# Substitutions in a minibinder against a 3D domain-containing protein

The target is a 3D domain-containing protein from a Deltaproteobacteria bacterium.

Target sequence: MTFYYVIGEDEVTKPVAANDNRGGDPELTAIAPDLVTLYAGGGDCEPIAEVSKEFASQLAVQGTGKLHDGRVVNIWGACNCKHTPCFKVTRAQWGTAGSGKPLQPFRTVAVDPRVVKLGSLLYVPLLEGRTMPGRPPWGGYVHDGCVIADDTGGHIAGNRLDLFVGRKGYFLGLSGSQTSHHWARHVPVFDGTGICDRKGRVGRKAASI

Starting binder sequence: MIKLKIYFMKSEKIKKELEKLAKENGFELEPVPTVMPEGEDEEDSLSAEETLEMAKRAIRKLLR

The predicted pose of the binder on its target:
Amino acid sequence: MTFYYVIGEDEVTKPVAANDNRGGDPELTAIAPDLVTLYAGGGDCEPIAEVSKEFASQLAVQGTGKLHDGRVVNIWGACNCKHTPCFKVTRAQWGTAGSGKPLQPFRTVAVDPRVVKLGSLLYVPLLEGRTMPGRPPWGGYVHDGCVIADDTGGHIAGNRLDLFVGRKGYFLGLSGSQTSHHWARHVPVFDGTGICDRKGRVGRKAASI
Amino acid sequence: MIKLKIYFMKSEKIKKELEKLAKENGFELEPVPTVMPEGEDEEDSLSAEETLEMAKRAIRKLLR
């Protein structure tokens, strides 16, 4: 099992030129990053924003990003122009899953739809009893082990499960590592029917005292 | 007999133990076939004991 999240422009480390440090002048040590343009899918490939190359790279990996201006963008299918990948601006705070539903931190999982039908409830006992990072309404509660298979990913195939965790900081709080490699391998995942509720316990506050 | 459906299970060394556990509790283990199996040679993150405990939790929730 692995994790994914919304990458923020403010969370991306900018490159620094190796040999330009001259006695601690910060203006001389910071080089403007190469900018790339994000284009909207469909229509005339309208530009959305100019972003750093590093952010665009991480956005392509994560699938959803948050721009400096607060707009949330999702990776979107094949462009009808020569710019690839293309994107869509979304009103969903966490972006939109491949099913068209909003992403929900610690509840949405990406699956291979040939293995797990989209919309399926899943019970993941490894998650049960763990306090999720962050604060209500998006975190800080005890996970009940229940997730919903509402998303897909280009690299999510076979027995792989990818848990949406909202933010990079939330990922670091769960993984204990800065890498998103395999957090857990060959964990049991059960059909959640008869165990989980679609309006379930995800989103409950942790019990006070 | 009610079926216990499990999606992600690779370790053959615990499969027979899971089948025994399911039968002892009135369930038949139903592993979901993998359409595109991963070519994996990496170790499991969980021991057999940990995996069996997770299956027991799933069974207890189904029996409530």

All structures here are modeled, and every effect on binding is a prediction drawn from them, not a measurement.

1. Would one expect I6R/R57Q to bind less well than the reference, meaning the best design so far? Yes, far weaker binding is predicted, and the starting design stays. The binder's Ile6, in its first strand, packs against target Phe190. Its Arg57, in the second helix, forms a salt bridge with target Glu128 and a hydrogen bond to the Pro125 backbone. The variant has no reliable pose, so its contacts are unknown, but putting a charge beside an aromatic ring and removing one from a salt bridge could both be costly.

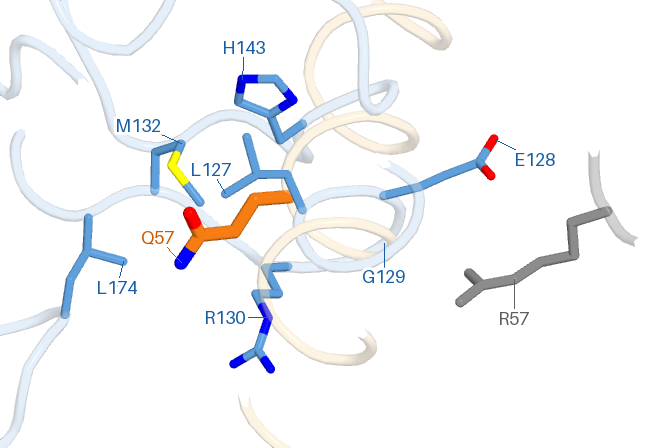
R57Q laid onto the earlier pose near target Leu127, Glu128 and Arg130, with the old side chain gray, the new one orange and target residues blue. The close-ups each come from a single predicted structure, whose polar contacts are dashed; only those that persist from model to model count as bonds in the text.

2. Is Y7A/F8N/R57L predicted to be better, worse or tied? Much worse, and the model cannot place it with confidence. In the reference, the binder's strand residue Tyr7 lies against target Val116, Leu122, Val189, Phe190 and Asp191, while neighboring Phe8 meets target Asn159, Leu161 and Val189. Alanine and asparagine probably cannot cover this largely hydrophobic surface, and Leu57 cannot form the salt bridge.

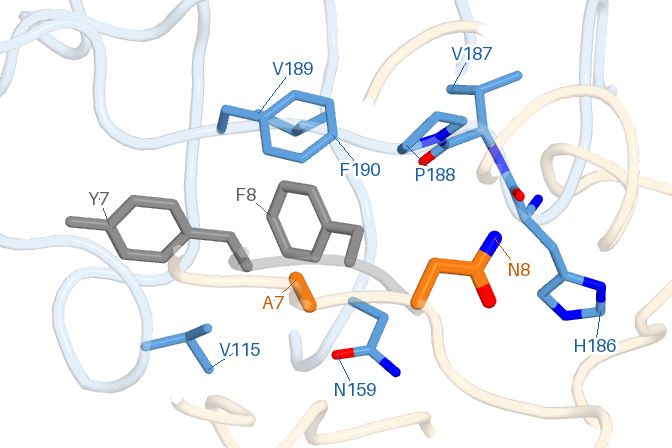
Y7A/F8N laid onto the earlier pose beside target Val115, Asn159, Val189 and Phe190.

3. Should F27V/T51Y be considered a downgrade? No, it is a predicted upgrade and becomes the reference. In the binder's second helix, Thr51 packs on target Pro188, whereas Tyr51 reaches Val187 as well. A broad ring suits these nonpolar neighbors and is the likelier source of the gain, since binder position 27, in the second strand, has no lasting target contact either way. Neither substitution is tested alone.

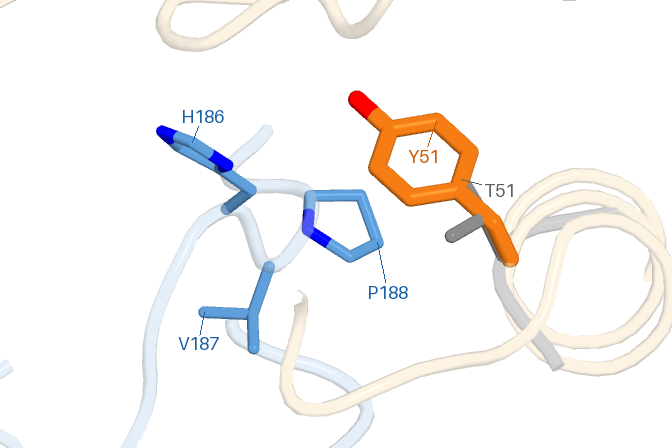
T51Y with target His186, Val187 and Pro188.

4. Would one anticipate weaker binding from Y7L/S45I/L62D? Yes, far weaker in the prediction, with no dependable pose. Leucine is hydrophobic but smaller than the binder's Tyr7. Isoleucine may disturb the loop where binder Ser45 hydrogen-bonds to the backbone of target Arg185. Aspartate brings a charge to where the binder's helical Leu62 rests on target Gly194 and Ile195. Any of these could contribute.

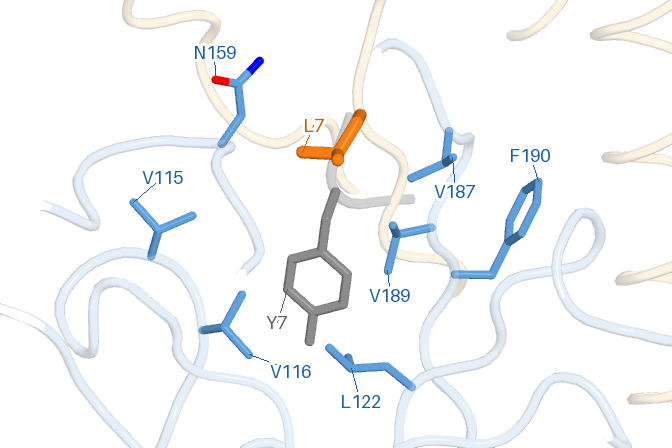
Y7L with target Val115, Val116, Leu122, Val189 and Phe190.

5. Which describes the prediction for L46A/K61I/L62F: better, worse or a tie? Worse. Shortening the binder's loop residue Leu46 gives up its contact with target Val187. In the helix, Lys61 packs on target Tyr123 and Ile195 and pairs with Glu128, while uncharged Ile61 only grazes the target. Phe62 finds Tyr123 and Ile195, but the binder shifts and its Asp44 leaves target His186. The new contacts apparently do not repay these losses.

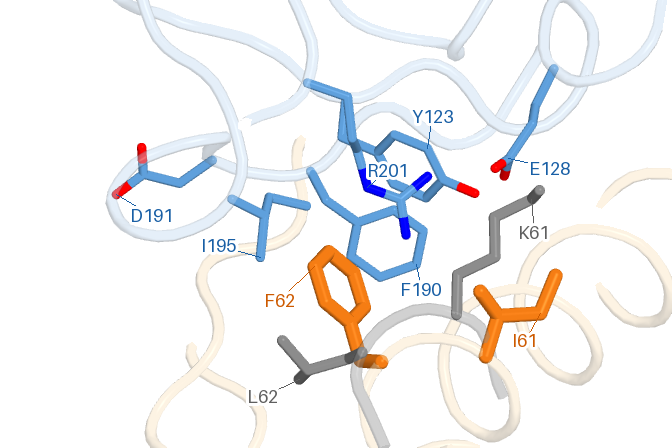
L62F/K61I near target Tyr123, Glu128 and Ile195, with the old binder laid onto the new pose.

6. Does M9E/P33G/E43K count as a downgrade? No, the model makes it an upgrade, and it replaces the reference. All three sit in binder loops. Met9 has no persistent target contact, whereas Glu9 lies against target Asn159 and His186, polar partners that suit it. Gly33 may free the backbone, and adjacent Val32 gains a backbone hydrogen bond to target Asn159. Position 43 only brushes target Arg185 with either charge. Binder Ser45 loses its packing on target Ala184 and Arg185, so the gain is a net effect that no single substitution can claim.

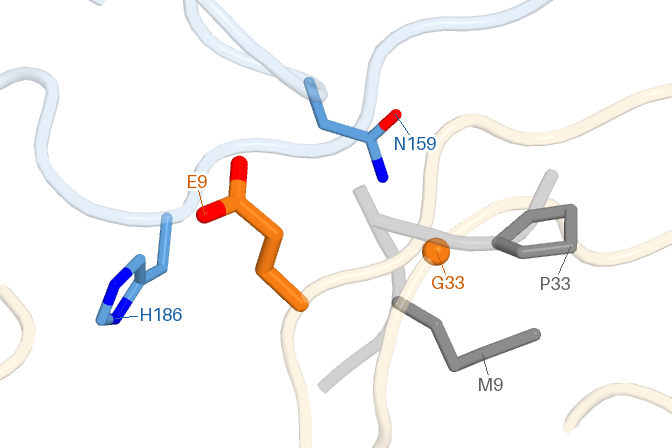
M9E/P33G beside target Asn159 and His186, with the old binder laid onto the new pose.

7. Would one expect K5I/I6M/R57Y to bind less well than the reference? Yes, much weaker binding is computed. The binder's first strand slips along the target: the backbone bond to target Asp191 passes from Lys5 to Lys3, and Ile5 bonds to Val189 instead. Met6 moves from target Phe190 toward Asn159 and Leu161, and binder Tyr7 loses Val115, Val116 and Leu122. Tyr57 hydrogen-bonds to target Glu128 but offers no salt bridge. The displaced strand plausibly explains much of the loss.

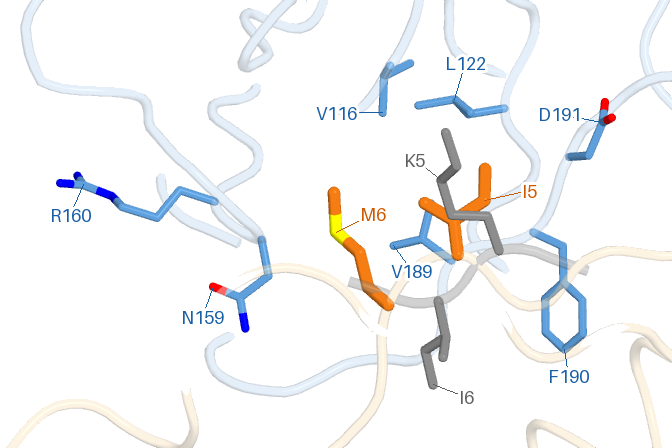
I6M/K5I near target Asn159, Val189, Phe190 and Asp191, with the old binder laid onto the new pose.

8. Does D44Y/A55I come out better, worse or tied? Far worse, by prediction. The binder's loop residue Asp44 forms a salt bridge with target Arg185 and a hydrogen bond with His186, while Tyr44 merely skims His182. In the helix, Ile55 packs on target Phe190, which alanine hardly reaches, but the bond from binder Val32 to target Asn159 disappears. Added hydrophobic contact seems a poor trade for these polar links.

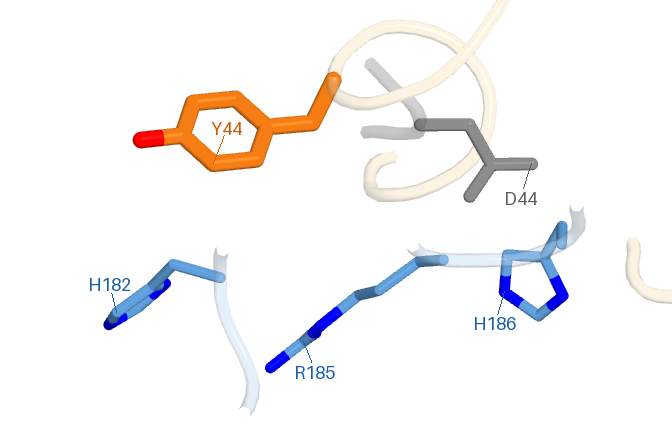
D44Y with target His182, Arg185 and His186.

9. Is L4N/I6M/E9R a downgrade from the reference? Yes, a large predicted one, with no trustworthy pose. The binder's Leu4 and Ile6 both pack on target Phe190. Asparagine is polar, and methionine lacks the branching near the backbone that favors a strand. Arg9 also reverses the charge beside target Asn159 and His186. Their separate effects cannot be told apart.

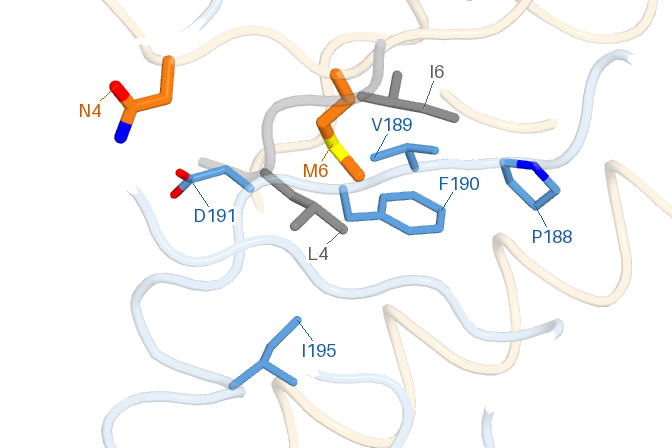
L4N/I6M laid onto the earlier pose near target Val189, Phe190 and Ile195.

10. Would one anticipate poorer binding from K5A/L62I/R64I? Yes, far poorer binding is anticipated, and the local contacts do little to explain it. Binder Ala5 keeps the backbone bond to target Asp191, and Ile62 still meets Gly194 and Ile195. Ile64, at the binder's tip, even removes a positive charge near target Arg198. The visible losses lie elsewhere, where binder Val32 releases target Asn159 and Asp44 releases His186.

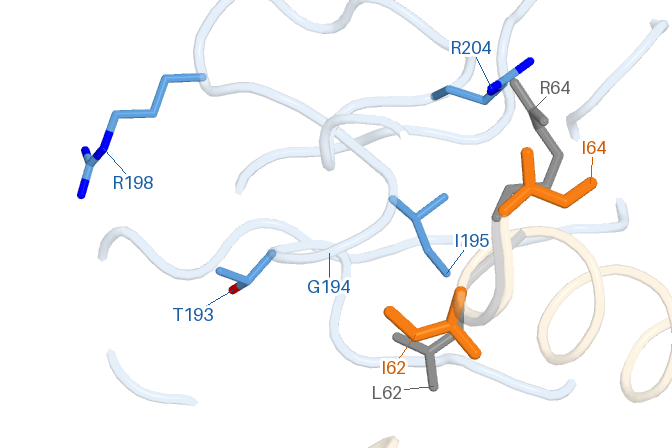
L62I/R64I with target Gly194, Ile195 and Arg198.

11. Is the prediction for L46F/R64K better, worse or level? Worse. The binder's Phe46 extends leucine's contact with target Val187 to Leu126 and Pro188, and Tyr51 gains a hydrogen bond to the target His186 backbone. However, binder Met54 loses target Leu126, so the ring may be displacing a useful neighbor. Lys64 makes no sustained contact, where arginine sits near target Arg198. A wider footprint does not ensure a better prediction.

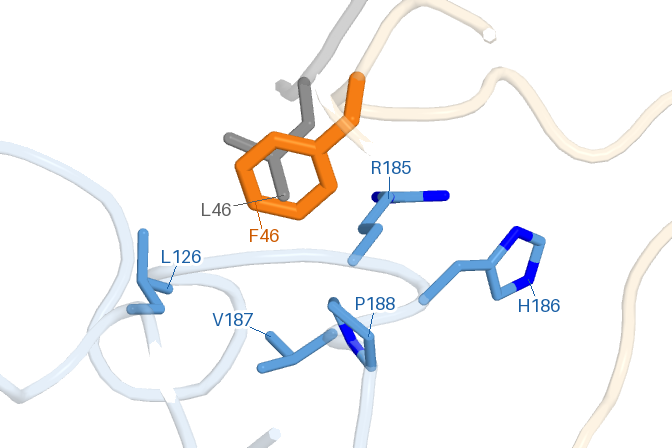
L46F with target Leu126, Val187 and Pro188.

12. Should I6V/Y7S/K43Y be counted as a downgrade? Yes, it is a predicted downgrade. Binder Ser7 keeps the backbone pairing with target Val189 and adds hydrogen bonds to the target backbone, but gives up tyrosine's packing on Val115, Val116, Leu122, Val189 and Phe190. Val6 holds target Phe190 and adds Pro188, while position 43 stays marginal. The lost aromatic packing is a likely cost, perhaps softened by the new polar bonds.

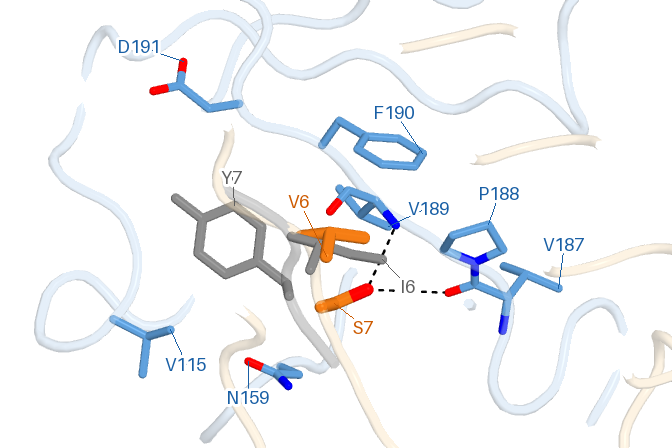
Y7S/I6V with target Val115, Asn159, Val187, Val189 and Phe190.

13. Would one expect I6M/D44Y/S45A to bind less well? Yes, the modeled loss is large. Binder Met6 stays on target Phe190, but Tyr44 exchanges aspartate's links to Arg185 and His186 for packing on His182. Ala45 touches target His186 and loses serine's hydrogen bond to the His182 backbone. Although binder Asp41 takes up a salt bridge with Arg185, Val32 lets go of target Asn159. As in step 8, tyrosine appears to be a poor replacement for Asp44.

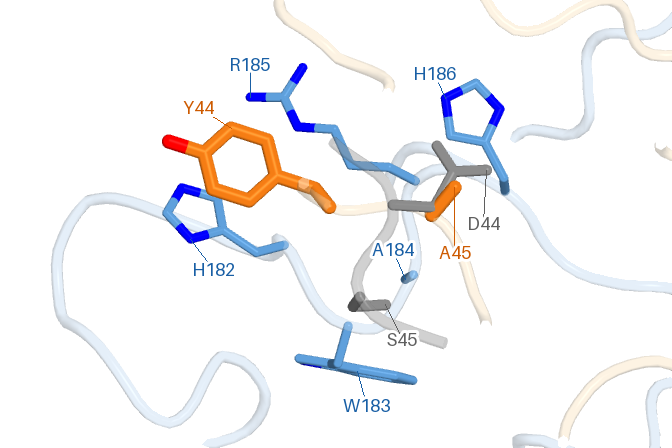
D44Y/S45A with target His182, Arg185 and His186.

14. Is K10L/A55S predicted to be better, worse or tied? Worse. The binder's loop residue Lys10 only just reaches target His186, and Leu10 has no stable contact. Ser55 packs on target Phe190, though its hydroxyl may suit that ring poorly. The drop may be indirect, since binder Tyr7 loses target Val115, and the hydrogen bonds from Val32 to Asn159 and from Asp44 to His186 both break.

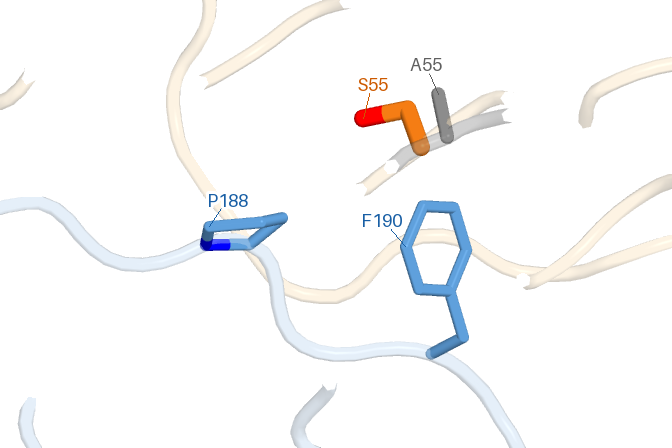
A55S with target Pro188 and Phe190.

15. Does L4I/V32L/R57H amount to a downgrade? Yes, a steep one is predicted. Binder Ile4 still packs on target Phe190, but Leu32, in the second strand, lacks valine's backbone bond to Asn159. His57, shorter than arginine and usually neutral, keeps neither the salt bridge to target Glu128 nor the bond to Pro125. These missing polar links are the likeliest explanation.

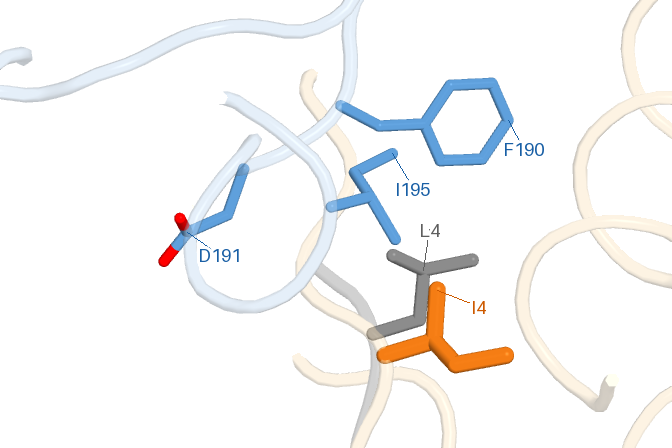
L4I with target Phe190, Asp191 and Ile195.

The best design overall comes from step 6 and carries M9E/F27V/P33G/E43K/T51Y. It is predicted to bind far better than the starting design, with a confidently modeled interface.

Final binder sequence: MIKLKIYFEKSEKIKKELEKLAKENGVELEPVGTVMPEGEDEKDSLSAEEYLEMAKRAIRKLLR

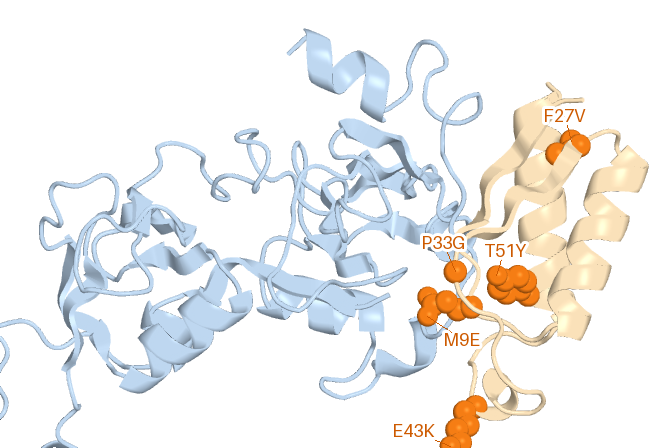
The final complex, with the target pale blue, the binder pale orange and side chains that differ from the start as orange spheres.

The predictions favor a binder strand that pairs with the backbone of target Val189 and Asp191. On that strand, Leu4 and Ile6 supply hydrophobic packing against target Phe190, and Tyr7 spreads a large ring across Val115, Val116 and Leu122. The binder's second helix needs nonpolar surface too: Tyr51 on target Val187 and Pro188, Met54 on Pro125 and Leu126, Ala58 on Tyr123 and Phe190, and Leu62 on Gly194 and Ile195.

Around this core, the models favor long, positive side chains at binder positions 57 and 61 facing target Glu128, and a short acid at 44 for Arg185 and His186. They also favor Leu46 against target Val187, and Glu9 and the Val32 backbone against Asn159. Since every step combines substitutions, these preferences are inferred. The predictions argue against shrinking Tyr7, moving the strand out of register, placing charges on the hydrophobic contacts, or adding bulk at the expense of salt bridges and hydrogen bonds.